User: The target is a plasmid stabilization protein from Pseudomonadota.

Target sequence: MPQVRFSKRALLDLKRLREFLRPKNQAAARRATVAIIRSIQVLSQHPGIGRPIQNMSDGYYELLISFGNTGYIARYRHNKDEVTILSVRHQKETQQ

Starting binder: MSFIDYLVEFFKKNGLENLAAKAEQFKARGFPGEELASDALSFEGFKEIYEKVTGKTSDENIKNNMIVFKMLAEDALEEYLEKQ

Predicted complex (target, then binder):
Amino acid sequence: MPQVRFSKRALLDLKRLREFLRPKNQAAARRATVAIIRSIQVLSQHPGIGRPIQNMSDGYYELLISFGNTGYIARYRHNKDEVTILSVRHQKETQQ
Amino acid sequence: MSFIDYLVEFFKKNGLENLAAKAEQFKARGFPGEELASDALSFEGFKEIYEKVTGKTSDENIKNNMIVFKMLAEDALEEYLEKQ
């Protein structure tokens, strides 16, 4: 069963996302953080549930994380022994 | 209920079993938990306590679990204090 770890970028992303929500709604910020971590922990048992990222090396995926009427996107790398979370962003950050 | 009891329950009800097991280790050692969630505790101080209680596995795995644990413990402490 692969171990899930966070890159420095992903940890900074989690802090950024939490700090964006906290002044607006502390309870929502707490729930969002839990939702993100819970979804990522599923990857320890089911690392293939993300969608492959086209035109990248094998083992790179995106996981969609639902939260209310919106969500987050985690990019991760999976090799046999390890899942590494590379980044986390809010779904709307990609809707330019 | 004590904060450490609350923290264990918080992790369990949110499906975070690995983190709940870590919190159980703190509970078994008599740590109240508020110290771990405190802004006054430096990261180095937190790391020493966390590794002493939970043991070392690998530096990277321990580091990630520590950071996630502390982030969620801070959130749990805020929730706990709102209910007092």

All structures and binding effects here are computed estimates, untested by experiment. Would ordering M71Y give me a better binder?

Expert: No, an equivalent one is predicted. In helix 5, M71 lies against target L14, K15 and R18, while tyrosine keeps only K15. Those lost contacts seem to cost little. The starting binder remains the parent.

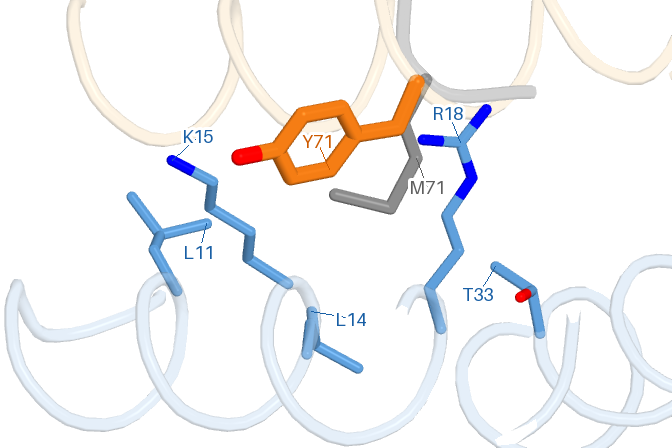
M71Y beside target L14, K15 and R18, with the old side chain gray, the new one orange and target residues blue. The close-ups each come from a single predicted structure, whose polar contacts are dashed; the discussion ignores those that don't recur across predictions.

User: Does N14W with N64L raise, lower or preserve binding?

Expert: It lowers predicted binding. Binder N14 in helix 1 touches target V34, and N64 in helix 5 touches target F6. Both replacements are more hydrophobic, yet the mutant has no reliable modelled placement. Neither mutation can be blamed alone.

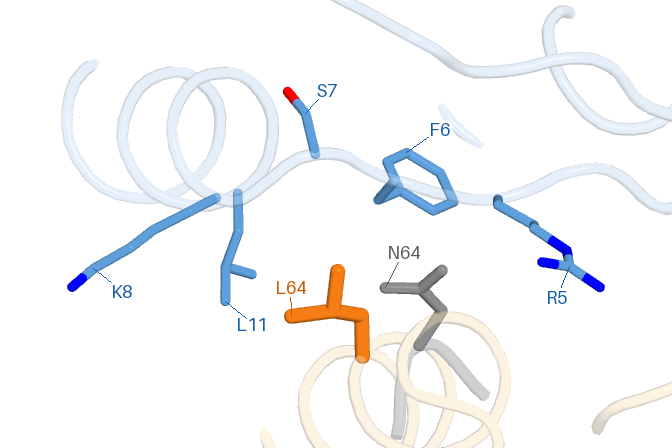
N64L near target R5, F6 and L11.

User: How does L19M look for binding?

Expert: Very promising: predicted binding improves greatly, making this the parent. In helix 2, L19 has no steady target contact, whereas methionine grazes target I37 and Q41. Binder N65 also gains a hydrogen bond to the target's V4 backbone, so the flexible side chain may help the whole binder settle.

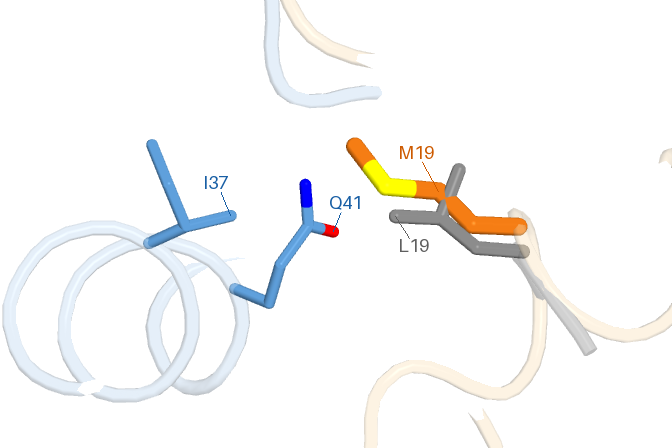
L19M beside target I37 and Q41.

User: Would N61D with M71W give me a better binder?

Expert: No, a worse one is predicted. In helix 5, N61 contacts target R5 and F6, but aspartate keeps only R5, with no salt bridge. W71 retains methionine's partners and adds target L11. Either losing F6 or adding bulk could be responsible.

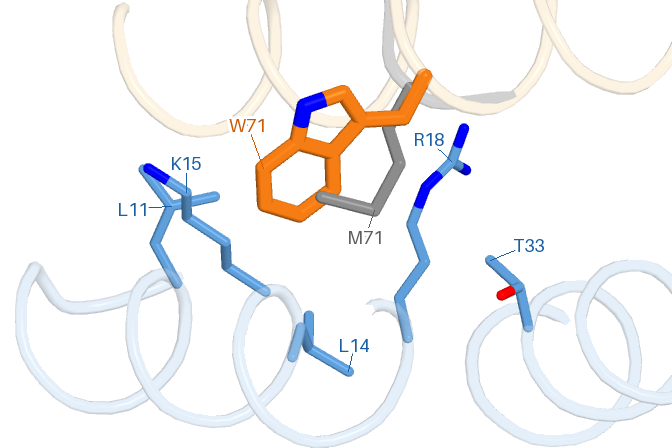
M71W among target L11, L14, K15 and R18.

User: Does L72F raise, lower or preserve binding?

Expert: It sharply lowers predicted binding. L72 in helix 5 rests on target V34 and I37, and the mutant finds no dependable fit. A rigid ring is probably too bulky against this target helix.

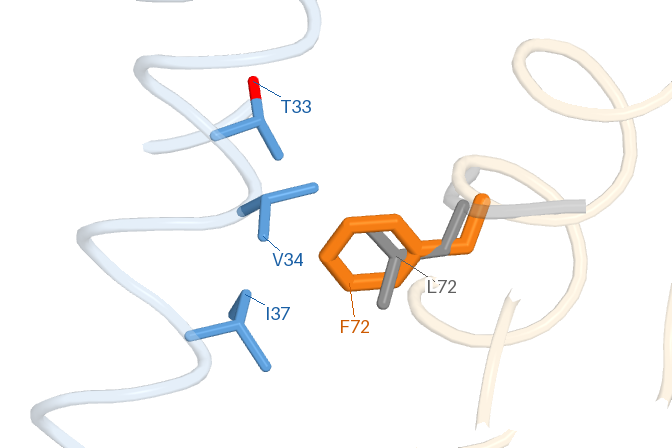
L72F facing target T33, V34 and I37.

User: How does E78M look?

Expert: Very poor; modelled binding deteriorates greatly. E78 in helix 5 forms salt bridges with target R22 and R30 and a hydrogen bond with Q26. The mutant's placement is uncertain, plausibly because neutral methionine cannot pair with those arginines.

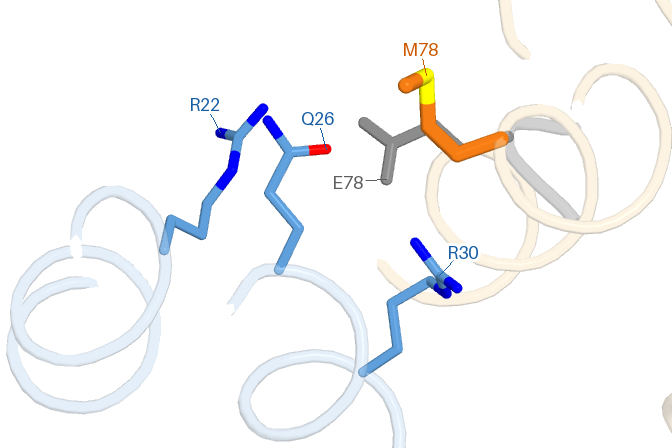
E78M near target R22, Q26 and R30.

User: Would ordering N14Y with D75T improve on the parent?

Expert: No, a much worse binder is predicted. Y14 still touches target V34. In helix 5, T75 keeps target R30 but loses aspartate's salt bridges to R18 and R22. Among other shifts, binder D59 loses its bridge to target R5, and binder N65 its bond to V4. The two mutations' effects cannot be separated.

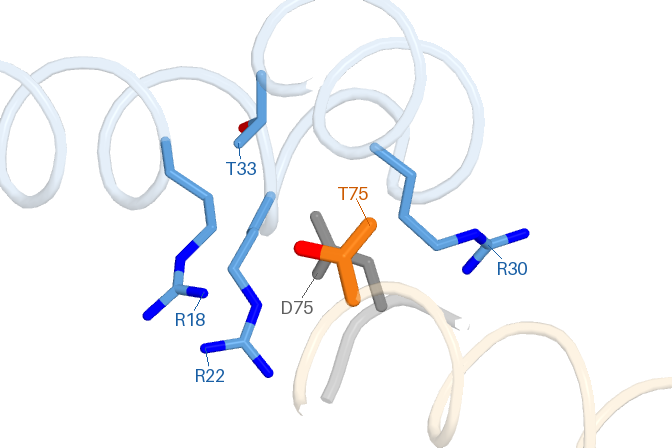
D75T near target R18, R22 and R30.

User: Indicate whether L16H raises, lowers or preserves binding.

Expert: It lowers predicted binding severely. The binder's loop residue L16 nestles against target I37, R38 and Q41, while the mutant has no convincing bound arrangement. Polar histidine probably covers I37 and the neighbouring side-chain carbons poorly.

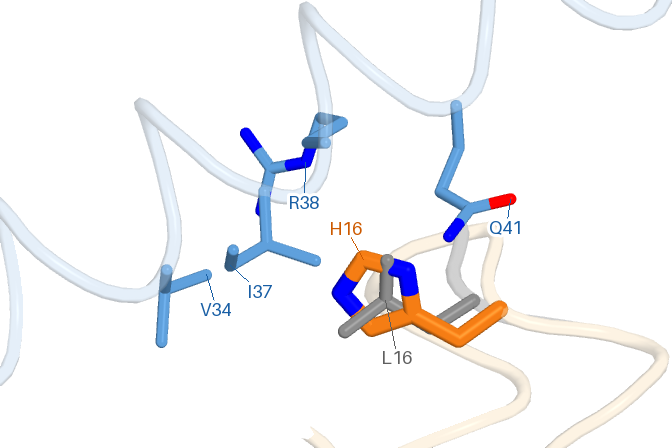
L16H beside target I37, R38 and Q41.

User: How does L72M look for binding?

Expert: Unremarkable, with predicted binding about unchanged, so the parent stays. Methionine keeps target V34 and I37 and adds T33, although binder D59 and M71 lose contact with target R5 and K15, respectively. A flexible hydrophobic chain apparently fits where phenylalanine does not.

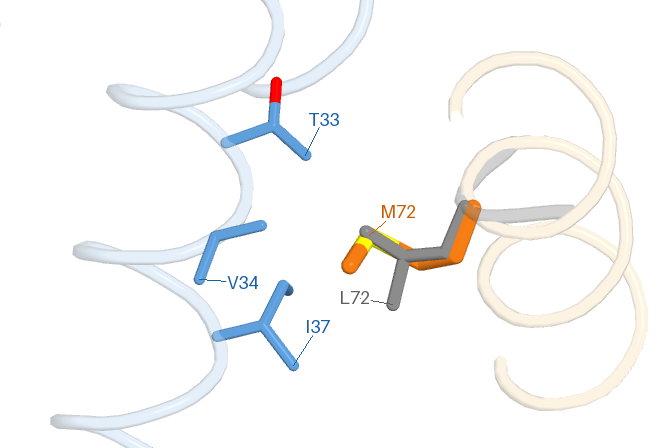
L72M facing target T33, V34 and I37.

User: Would E78G give me a better binder?

Expert: No, a far worse one is expected. Glycine only brushes target R30, giving up both of glutamate's salt bridges and its hydrogen bond to target Q26. As with methionine, the missing carboxylate is the likely cause, and glycine may also loosen the helix.

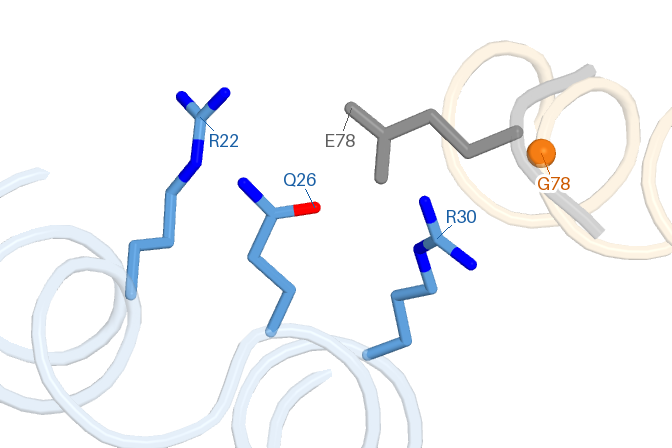
E78G near target R22, Q26 and R30.

User: Does F10Y raise, lower or preserve binding?

Expert: It raises predicted binding, and the parent now carries F10Y alongside L19M. In helix 1, F10 sits against target V34, which tyrosine touches only lightly in this model. The contacts do not explain the gain.

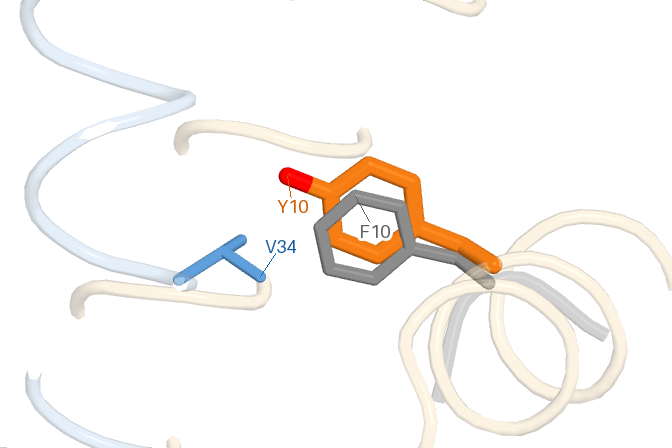
F10Y beside target V34.

User: How does E78N with E82F look?

Expert: Very poor; computed binding falls steeply. In helix 5, E78 pairs with target R22 and R30, and E82 with R30. N78 merely skims target Q26, F82 makes no lasting contact, and binder D75 loses its bridge to R22. Removing two acids probably leaves these arginines short of partners.

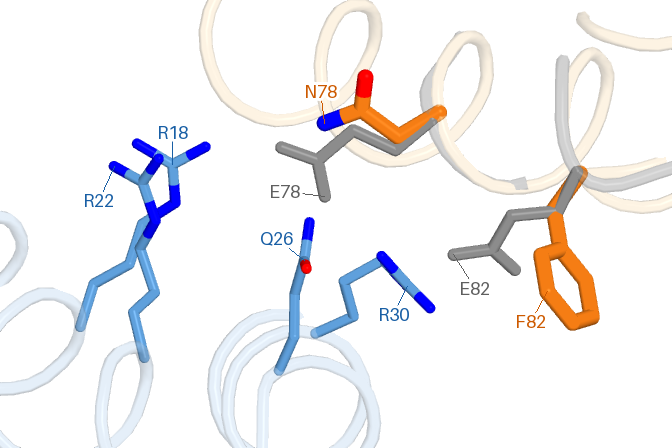
E78N and E82F near target R22, Q26 and R30.

User: Would ordering D75W get me a better binder?

Expert: No, the prediction is far worse. D75 bridges target R18 and R22 and leans on R30, whereas the mutant cannot be placed reliably. Tryptophan removes the charge and may crowd the space between these arginines.

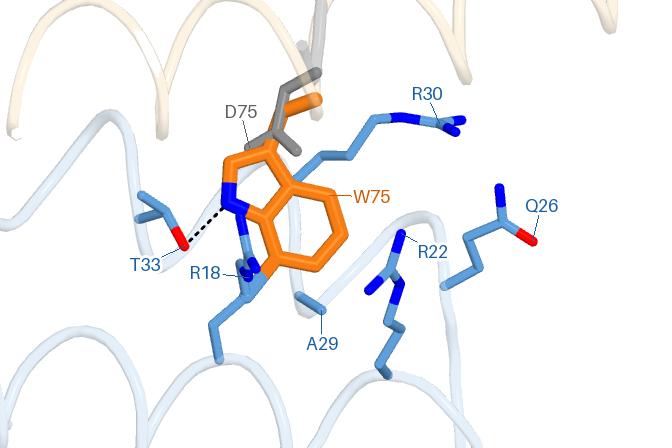
D75W among target R18, R22, R30 and T33.

User: Does L72N raise, lower or preserve binding?

Expert: It greatly lowers predicted binding. L72 contacts target I37 in this parent, and asparagine leaves the complex poorly defined. Taken with phenylalanine and methionine, this suggests the site needs a medium-sized hydrophobic side chain.

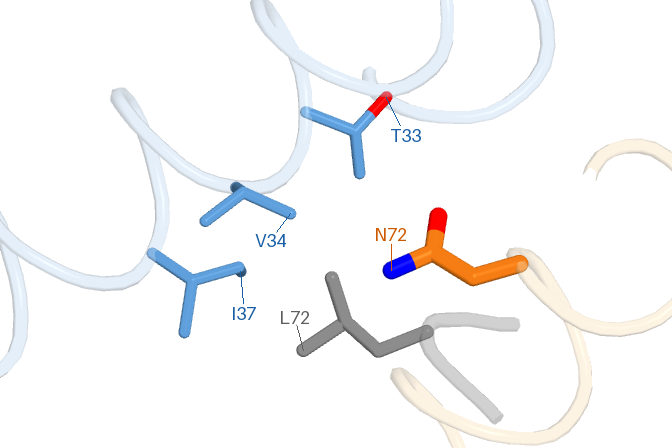
L72N facing target T33, V34 and I37.

User: How does V68F look for binding?

Expert: Very poor, with a large predicted loss. V68 in helix 5 meets target F6 and I37, and phenylalanine adds L11 and L14. However, binder L16, N64 and N65 lose their respective contacts with target I37, L11 and V4. The ring may wedge the surfaces apart.

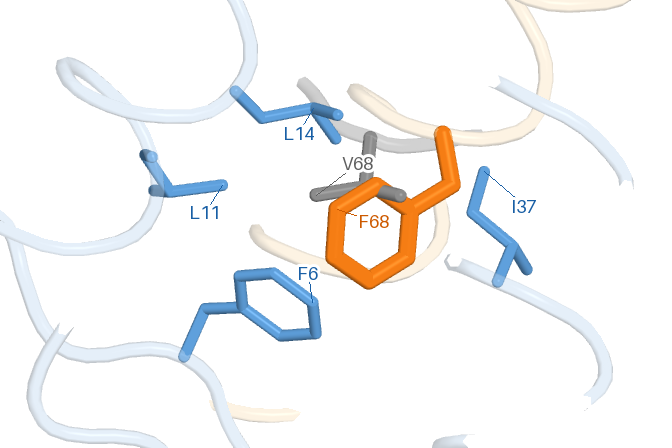
V68F among target F6, L11, L14 and I37.

User: Would N18L with L41F give me a better binder?

Expert: Yes, a better one is predicted, and both mutations join the parent. In helix 2, N18 grazes target Q41 and S44, while leucine grazes M1. Binder loop position 41 has no steady target contact before or after. Elsewhere, binder Y50 and T54 engage target Q3, while binder N64 loses its packing against F6. The benefit may be indirect, and neither mutation earns the credit alone.

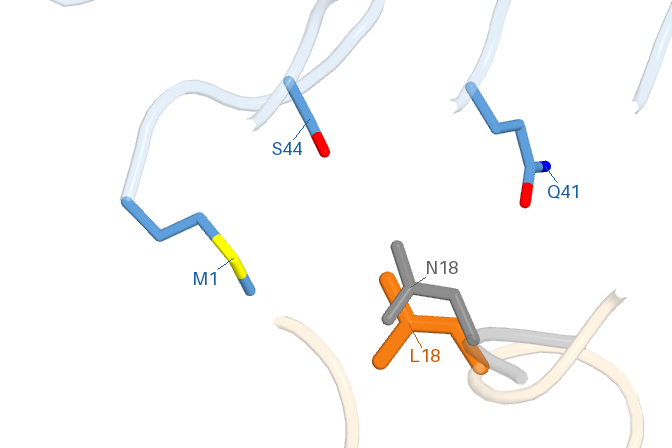
N18L with target M1, Q41 and S44.

User: Does Y50H with D75I raise, lower or preserve binding?

Expert: It roughly preserves predicted binding, so the parent stays. In helix 4, H50 keeps tyrosine's hydrogen bond to target Q3 but not its packing. I75 trades two salt bridges for nonpolar contact with target R18 and T33, retaining R30. Binder E78 gains a bridge to R18, which may compensate.

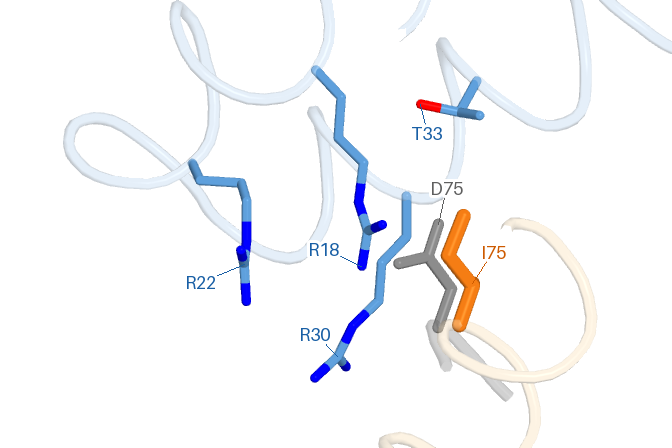
D75I among target R18, R22, R30 and T33.

User: Which design ranks best overall, and what does this target want?

Expert: The best carries F10Y, N18L, L19M and L41F, and is predicted to bind far better than the start.

Its sequence: MSFIDYLVEYFKKNGLELMAAKAEQFKARGFPGEELASDAFSFEGFKEIYEKVTGKTSDENIKNNMIVFKMLAEDALEEYLEKQ

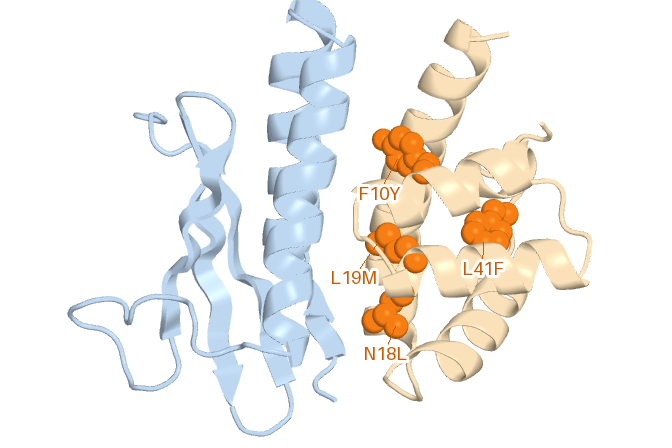
The final complex, with the target pale blue, the binder pale orange and side chains that differ from the start as orange spheres.

The predictions favor an interface carried by binder helix 5. Its hydrophobic I67, V68, M71 and L72 cover target F6, L11, L14, V34 and I37, with the binder's loop L16 alongside. Position 68 appears to need a compact side chain and 72 leucine or methionine, while 71 tolerates tyrosine.

Further along, acidic E74, D75, E78 and E82 meet target R18, R22 and R30. Glutamate at 78 has the clearest support, whereas 75 accepts isoleucine, at least alongside Y50H. At the edges, the models favor binder M19 and Y10, plus L18 and F41 together, with binder Y50 bonding to target Q3.

The predictions argue against removing the acid at binder position 78, putting polar residues at 16 or 72, and placing large rings at 68, 72 or 75, even when a ring touches more of the target.